The target is TssE, a type VI secretion system baseplate subunit from Neisseriaceae: MDAALYEKLTGFYSDGLPLDGLPDGFQLVRSVLDNIQRILNSRSGSLKHLPDYGIPDLSMVYKNLPSSAHDLRYFMRKTLLKYEPRLRNLDIRLTESKDNIMVLCYQLECEIENAGAVVIDTYFMPEGTVSVKRSRA

The starting design is a 67-residue minibinder: SPEMEKKFARYYRKIKRLGKEGKIPELQDLMTEVIAEFQAASAKDKKQFQFLIKAIIRAAFKIEEQQ

Predicted starting complex, target first:
Amino acid sequence: MDAALYEKLTGFYSDGLPLDGLPDGFQLVRSVLDNIQRILNSRSGSLKHLPDYGIPDLSMVYKNLPSSAHDLRYFMRKTLLKYEPRLRNLDIRLTESKDNIMVLCYQLECEIENAGAVVIDTYFMPEGTVSVKRSRA
Amino acid sequence: SPEMEKKFARYYRKIKRLGKEGKIPELQDLMTEVIAEFQAASAKDKKQFQFLIKAIIRAAFKIEEQQ
């Protein structure tokens, strides 16, 4: 196969990360991560006809540690599996934070439909926001 | 500042004492207080309050492990 022709047909495998030139699996994973971040930054009960969309109030979680961290893991699993149907085999484990900024960290081990196994880090901040990113390594 | 360093030291000693004594409700109250201080703090002091937040978390989970 001619390397120049293959490069033109398959796009920018060697060029890093232009959005439209990325493999379908990469775009799919990014779409799932964006939705997970949207769900985890929503508070359950805030949507009238979707009362289980989102998670409990983080101020209540933080002031009821350690038991609330286990409850939060359970609620995260339920709301994520319901409102992000591309997730399969979701396992959530509480992990230690490496950064000094965050209160709680959870690692999501899952399979994304048509994209394979993915590990996702979630970072819960003191002010109540949640940051979501694909795990390094 | 010397005043803030004394404050951080008092918080840290309280966290260690409450952790040793197994006092979960008191650690929970302290978490609420320290988070409020973190949110109000200057950029310089936020790192120290974040360290205290982590210390409270470690103390709370250590008590849980012992049960």
């Amino acid at each position: 196969m001619d390397a120049a022709l293959y490069e033109k047909l398959t796009g920018f495998y060697s060029d890093g990360l232009p959005l439209d030139g990325l493999p379908d699996g990469f775009q799919l994973v990014r779409s799932v991560l964006d939705n997970i971040q949207r769900i985890l930054n929503s508070r359950s009960g805030s949507l009238k006809h979707l009362p289980d969309y989102g998670i409990p109030d983080l101020s209540m979680v933080y002031k009821n540690l350690p038991s609330s961290a286990h409850d939060l893991r359970y609620f995260m699993r339920k709301t994520l599996l319901k409102y992000e149907p591309r997730l399969r085999n979701l396992d959530i484990r509480l992990t230690e934070s490496k950064d000094n900024i965050m209160v709680l960290c959870y690692q999501l081990e899952c399979e994304i439909e048509n994209a394979g196994a993915v590990v996702i880090d979630t970072y819960f901040m003191p002010e109540g926001t949640v940051s979501v990113k694909r795990s390094r390594a | 500042s010397p005043e803030m360093e004394k404050k951080f030291a008092r918080y840290y000693r309280k966290i260690k004492r409450l952790g040793k004594e197994g006092k979960i409700p008191e650690l929970q109250d302290l978490m609420t207080e320290v988070i409020a201080e973190f949110q109000a703090a200057s950029a310089k002091d936020k790192k120290q309050f974040q360290f205290l937040i982590k210390a409270i978390i470690r103390a709370a989970f250590k008590i849980e492990e012992q049960q």

The site on TssE combines a helical stretch from Y62 to H70, strand residues L94 and V103, and loops around N100 and P126. The binder meets it with helices 2 and 3. All structures and outcomes here come from computational predictions assessed at the interface, and none is measured. Each design mutates the binder and is compared with the parent sequence, the best one so far.

What does Q28F/I57M do? Q28, in helix 2, rests against target K63 and N64 and hydrogen-bonds to the backbone of N64 and L65. I57, in helix 3, touches target V103.

Result: Computed binding goes down sharply, and the binder cannot be placed reliably. Phenylalanine cannot make glutamine's hydrogen bonds, a plausible cause, though I57M may contribute.

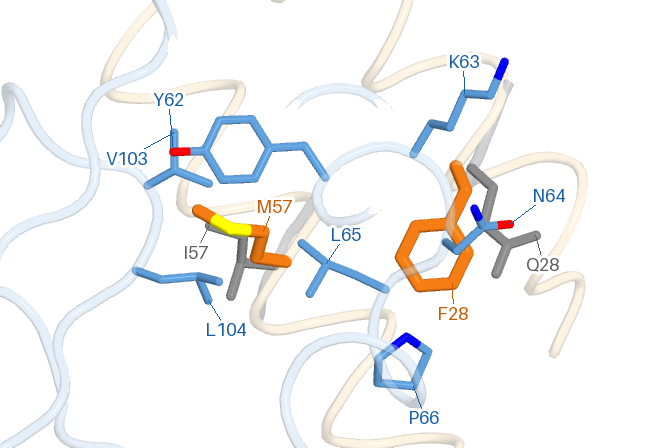
Q28F/I57M is overlaid on the parent's pose near target K63, N64, L65 and V103, with old side chains gray, new ones orange and target residues blue. Each close-up shows one of several predicted models, with close polar atoms joined by dashes; the text follows the consensus of the predictions, so the two can differ.

How does F38W/F61W fare? F38, in helix 2, meets target P126, while F61, in helix 3, sits against target P66, A69 and L94.

Result: Predicted binding is much weaker. W38 adds target E127 and W61 adds target H70, but binder Q50 loses its hydrogen bond to the backbone of target I101. The larger rings may shift the binder unfavorably.

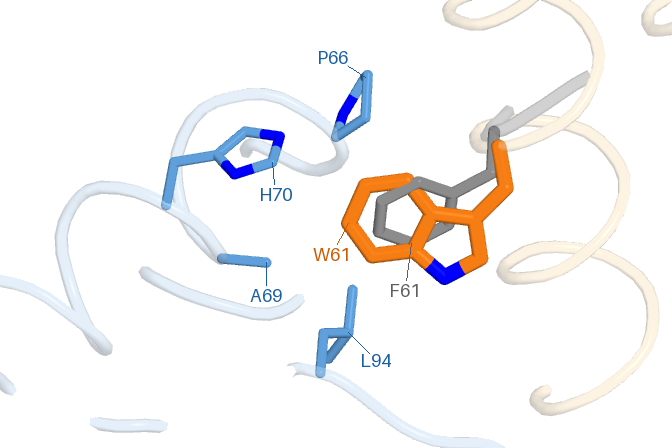
F61W is shown with target P66, A69, H70 and L94.

What happens with I35Y/I57L? I35, in helix 2, lies against target Y62, and I57 against target V103.

Result: This design is predicted to bind better and becomes the parent sequence. Y35 reaches target S59 as well as Y62, and L57 adds target L65. Binder F38, F51 and I53 pick up target E127, N100 and Y62 respectively, although Q50's hydrogen bond disappears. Broader packing probably helps, but neither mutation can be credited alone.

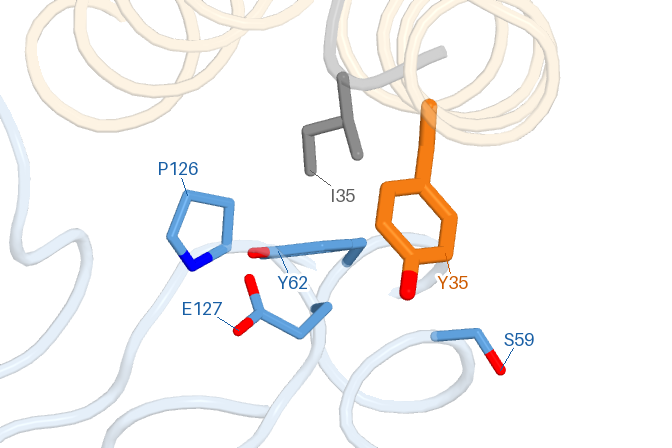
I35Y is shown with target S59, Y62, P126 and E127.

What is the effect of T32M? T32, in helix 2, only grazes target K63.

Result: Computed binding goes up, and T32M is carried forward. M32 settles against target Y62 and K63. Its longer, flexible side chain likely covers the aromatic ring and lysine's hydrocarbon stem in a way threonine cannot.

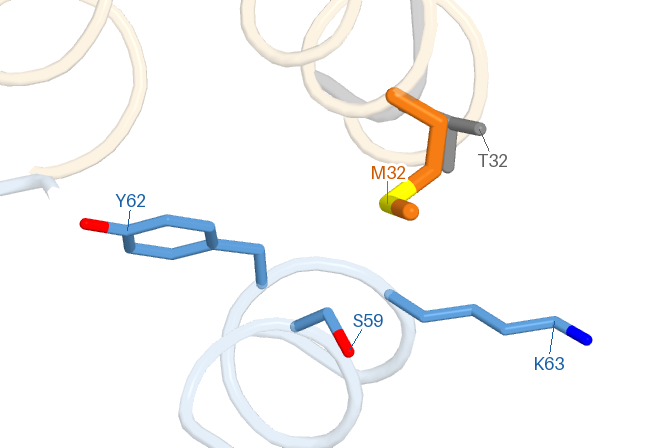
T32M appears beside target S59, Y62 and K63.

What about M32A/R58E? M32 contacts target Y62 and K63, while R58, in helix 3, brushes the target loop from S97 to N100.

Result: The pair is predicted to destabilize the complex greatly. Neither new residue keeps a consistent hold on the target. Alanine gives up methionine's packing, and glutamate may be repelled by target E96 and D99.

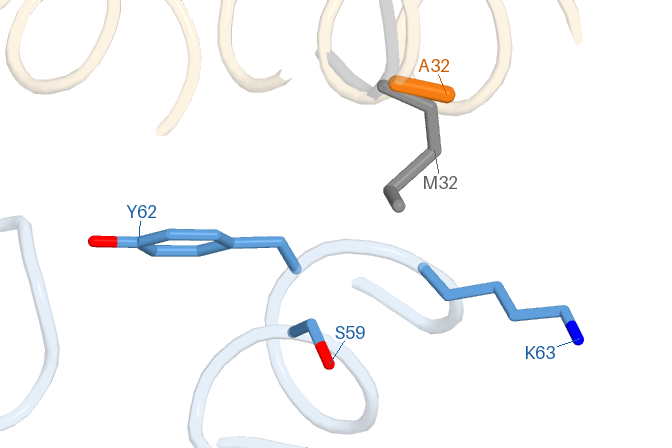
M32A appears beside target S59, Y62 and K63.

How does L57H/F61L compare? In helix 3, L57 touches target L65 and V103, and F61 touches target P66, A69, L94 and L104.

Result: It is far inferior by the score, with no dependable binding arrangement. Polar histidine probably suits this hydrophobic patch poorly, and leucine may fill less of it than phenylalanine.

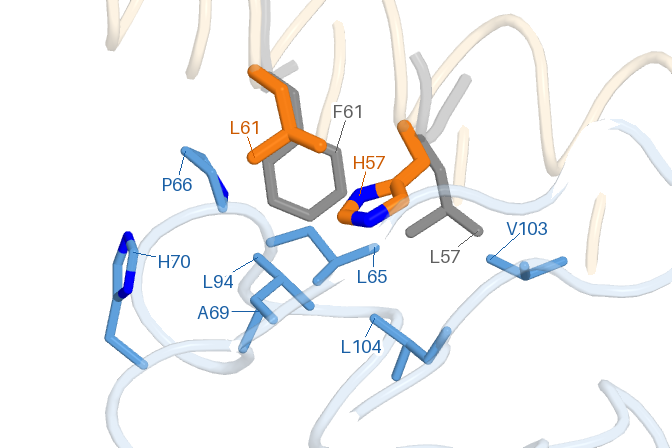
L57H/F61L is shown with target L65, P66, A69, L94, V103 and L104.

What does I53M change? I53, in helix 3, lies against target Y62 and V103.

Result: Predicted binding is about the same, so the parent sequence keeps I53. M53 retains target Y62 and trades V103 for P126, while binder M31 gains target L65. These hydrophobic exchanges appear to balance out.

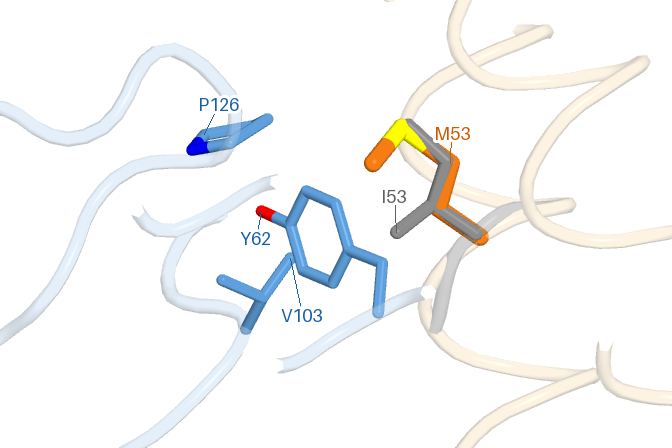
I53M is drawn among target Y62, V103 and P126.

What follows from P2T/Y35L? P2, in helix 1, has no lasting contact with the target, while Y35 rests on target S59 and Y62.

Result: The design is predicted to bind worse. T2 also stays off the interface. L35 keeps only target Y62, and binder F38 loses target E127, although binder R58 gains a salt bridge to target E96. Losing the tyrosine is the likelier cause.

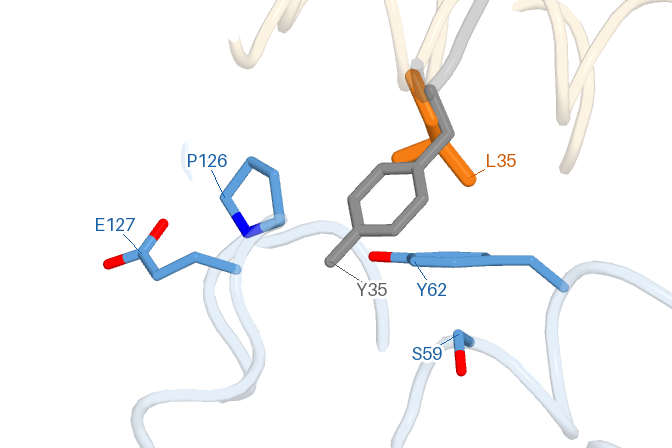
Y35L is shown with target S59, Y62, P126 and E127.

What happens with L57F/F61Y? L57 contacts target L65 and V103, one helical turn from F61, which contacts target P66, A69, L94 and L104.

Result: Computed binding goes down steeply. F57 adds target Y62 and L104, but Y61 retains only target L94. Extra bulk at 57, the new hydroxyl at 61, or both may push the ring at 61 out of place.

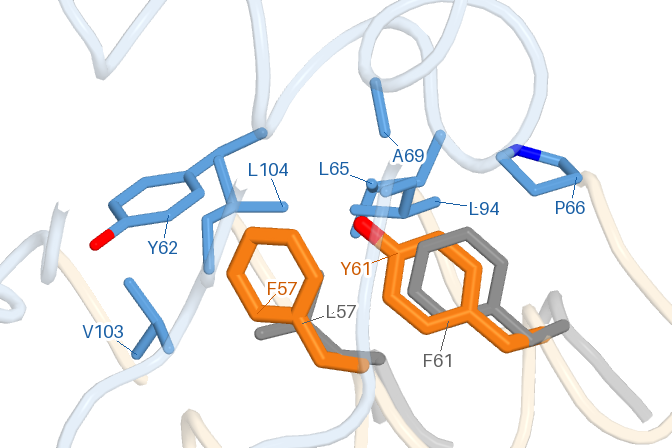
L57F/F61Y is drawn with target Y62, L65, P66, A69, L94, V103 and L104.

How does Q28R/A41G fare? Q28 touches target K63 and N64 and hydrogen-bonds to the backbone of L65. A41, in a binder loop, has no regular partner on the target.

Result: Predicted binding is far weaker, and the binder's position becomes uncertain. Arginine may be too long to preserve the hydrogen bond, and it brings positive charge near target K63. Glycine could also loosen the loop.

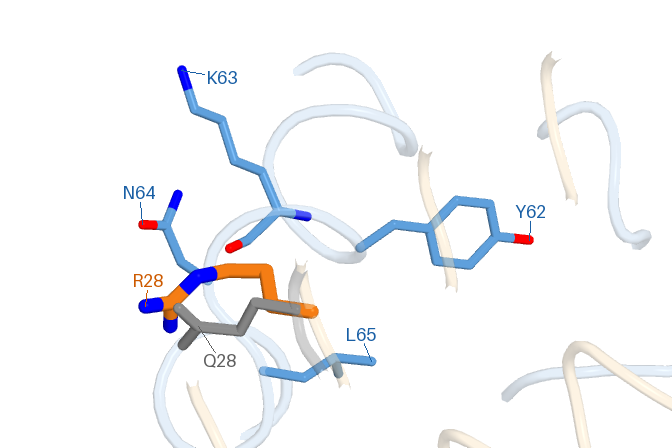
Q28R is overlaid on the parent's pose beside target Y62, K63, N64 and L65.

What does Q50M/R58M do? In helix 3, Q50 meets target P126, and R58 skims the target loop from S97 to N100.

Result: This design is predicted to bind much worse. M50 touches target I101 and P126, while M58 makes no persistent contact. The contacts do not explain so large a drop, though removing a positive charge near acidic target residues may matter.

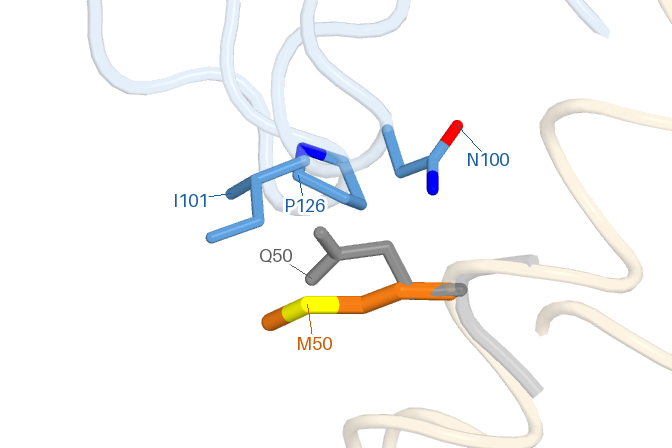
Q50M appears with target N100, I101 and P126.

What about Y35L/Q50A? Y35 lies against target S59 and Y62, and Q50 against target P126.

Result: It is inferior by the score. L35 loses target S59, A50 touches target I101 in place of P126, and target L104 passes from binder F61 to L57. Binder F38 again loses target E127. Both Y35L designs decline, which suggests that leucine replaces the tyrosine poorly.

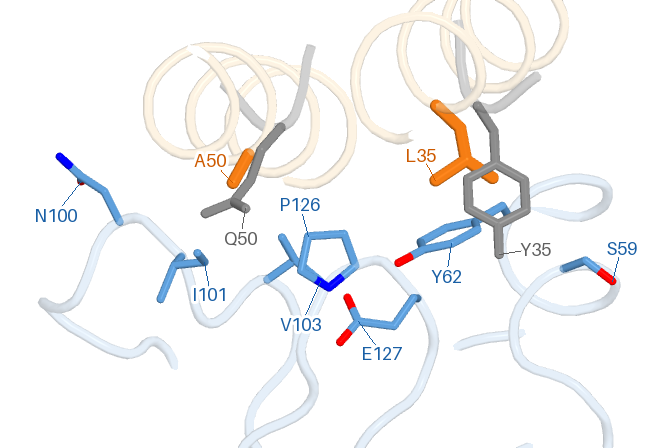
Y35L/Q50A is shown with target S59, Y62, I101, P126 and E127.

How does M31Y/M32D compare? Both helix 2 methionines touch target Y62, and M32 also touches target K63.

Result: These mutations are predicted to destabilize the complex severely, leaving no trustworthy model of its contacts. Short, charged aspartate probably cannot replace methionine's packing, even near a lysine, and Y31 may crowd the site.

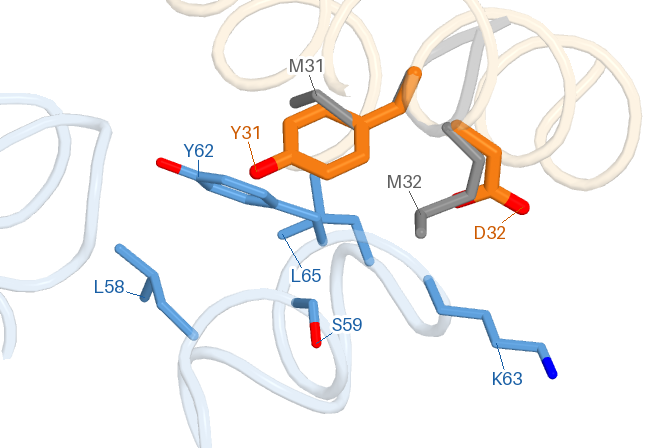
M31Y/M32D is overlaid on the parent's pose near target S59, Y62, K63 and L65.

What is the effect of Q50A/L57I? Q50 rests on target P126, and L57 on target L65 and V103.

Result: Predicted binding is stronger, and this becomes the parent sequence. A50 keeps target P126, the restored I57 adds target L104, and binder K54 gains packing against target N100. Isoleucine's branching may fit this patch better, or alanine may give the target loop room; their effects are not separated.

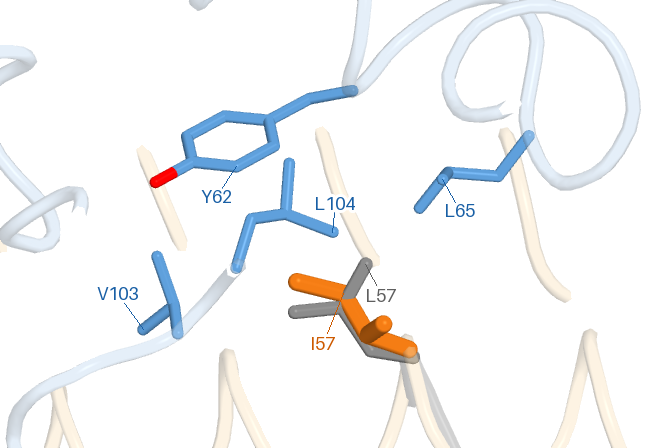
L57I is drawn with target Y62, L65, V103 and L104.

What follows from I53H/R58Y? I53 touches target Y62 and V103, and in this parent sequence R58 forms a salt bridge with target E96.

Result: Computed binding goes down a long way, and no clear docking arrangement emerges. Histidine brings polarity to a hydrophobic contact, while tyrosine cannot form the salt bridge. Either or both could be responsible.

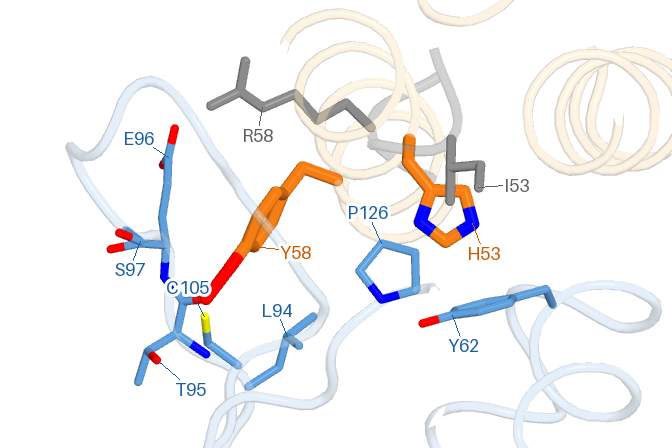
I53H/R58Y is shown with target Y62, L94, E96, S97 and P126.

What happens with Y35S/E64I? Y35 meets target S59 and Y62. E64, in helix 3, lies against target P66 and H70 and hydrogen-bonds to the latter.

Result: The design is far inferior by the score, and its placement on the target is unresolved. Serine lacks tyrosine's broad surface and isoleucine cannot make that hydrogen bond, so both helices may lose support.

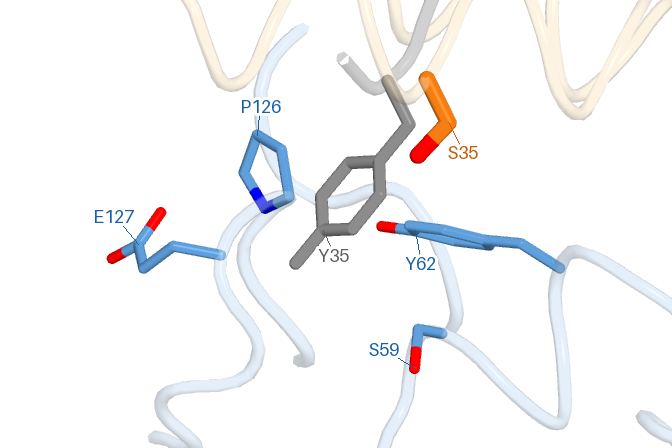
Y35S is overlaid on the parent's pose beside target S59, Y62, P126 and E127.

The best design overall carries T32M/I35Y/Q50A relative to the start and is predicted to bind far better, with a confidently modelled interface: SPEMEKKFARYYRKIKRLGKEGKIPELQDLMMEVYAEFQAASAKDKKQFAFLIKAIIRAAFKIEEQQ

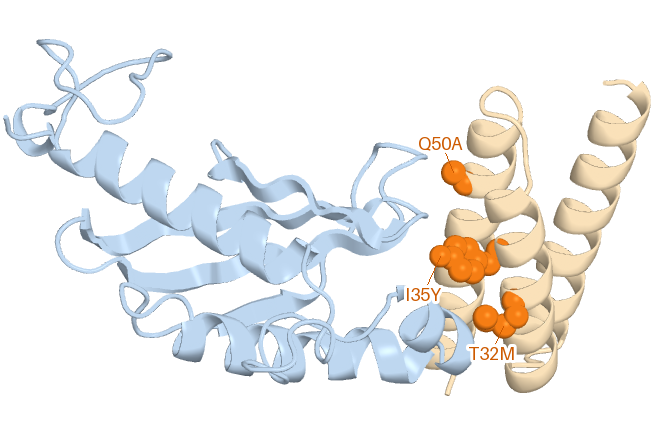
The whole final complex shows the target in pale blue and the binder in pale orange, with side chains that differ from the start as orange spheres.

What does this target want from a binder? On helix 2, the predictions favor broad packing around target Y62, supplied by M31, M32 and Y35. Methionine at 32 has the clearest support, since it helps as a single mutation. Q28 provides a hydrogen bond to the target backbone, while hydrophobic I24 and F38 cover target P66 and P126 respectively.

On helix 3, they favor hydrophobic side chains of fitting size: isoleucine or methionine at 53, isoleucine or leucine at 57 against target L65 and V103, and phenylalanine at 61 against target P66, A69, L94 and L104. Alanine suffices at 50. Polar contacts border this patch, with binder K54 bonding to the backbone of target S97, D99 and M102, binder R58 pairing with target E96, and binder E64 bonding to target H70.

The predictions disfavor shortening 32 or 35, placing histidine at 53 or 57, enlarging the aromatic rings at 38 and 61, and replacing Q28, R58 or E64. These cautions come from paired mutations, so each position's share remains an inference.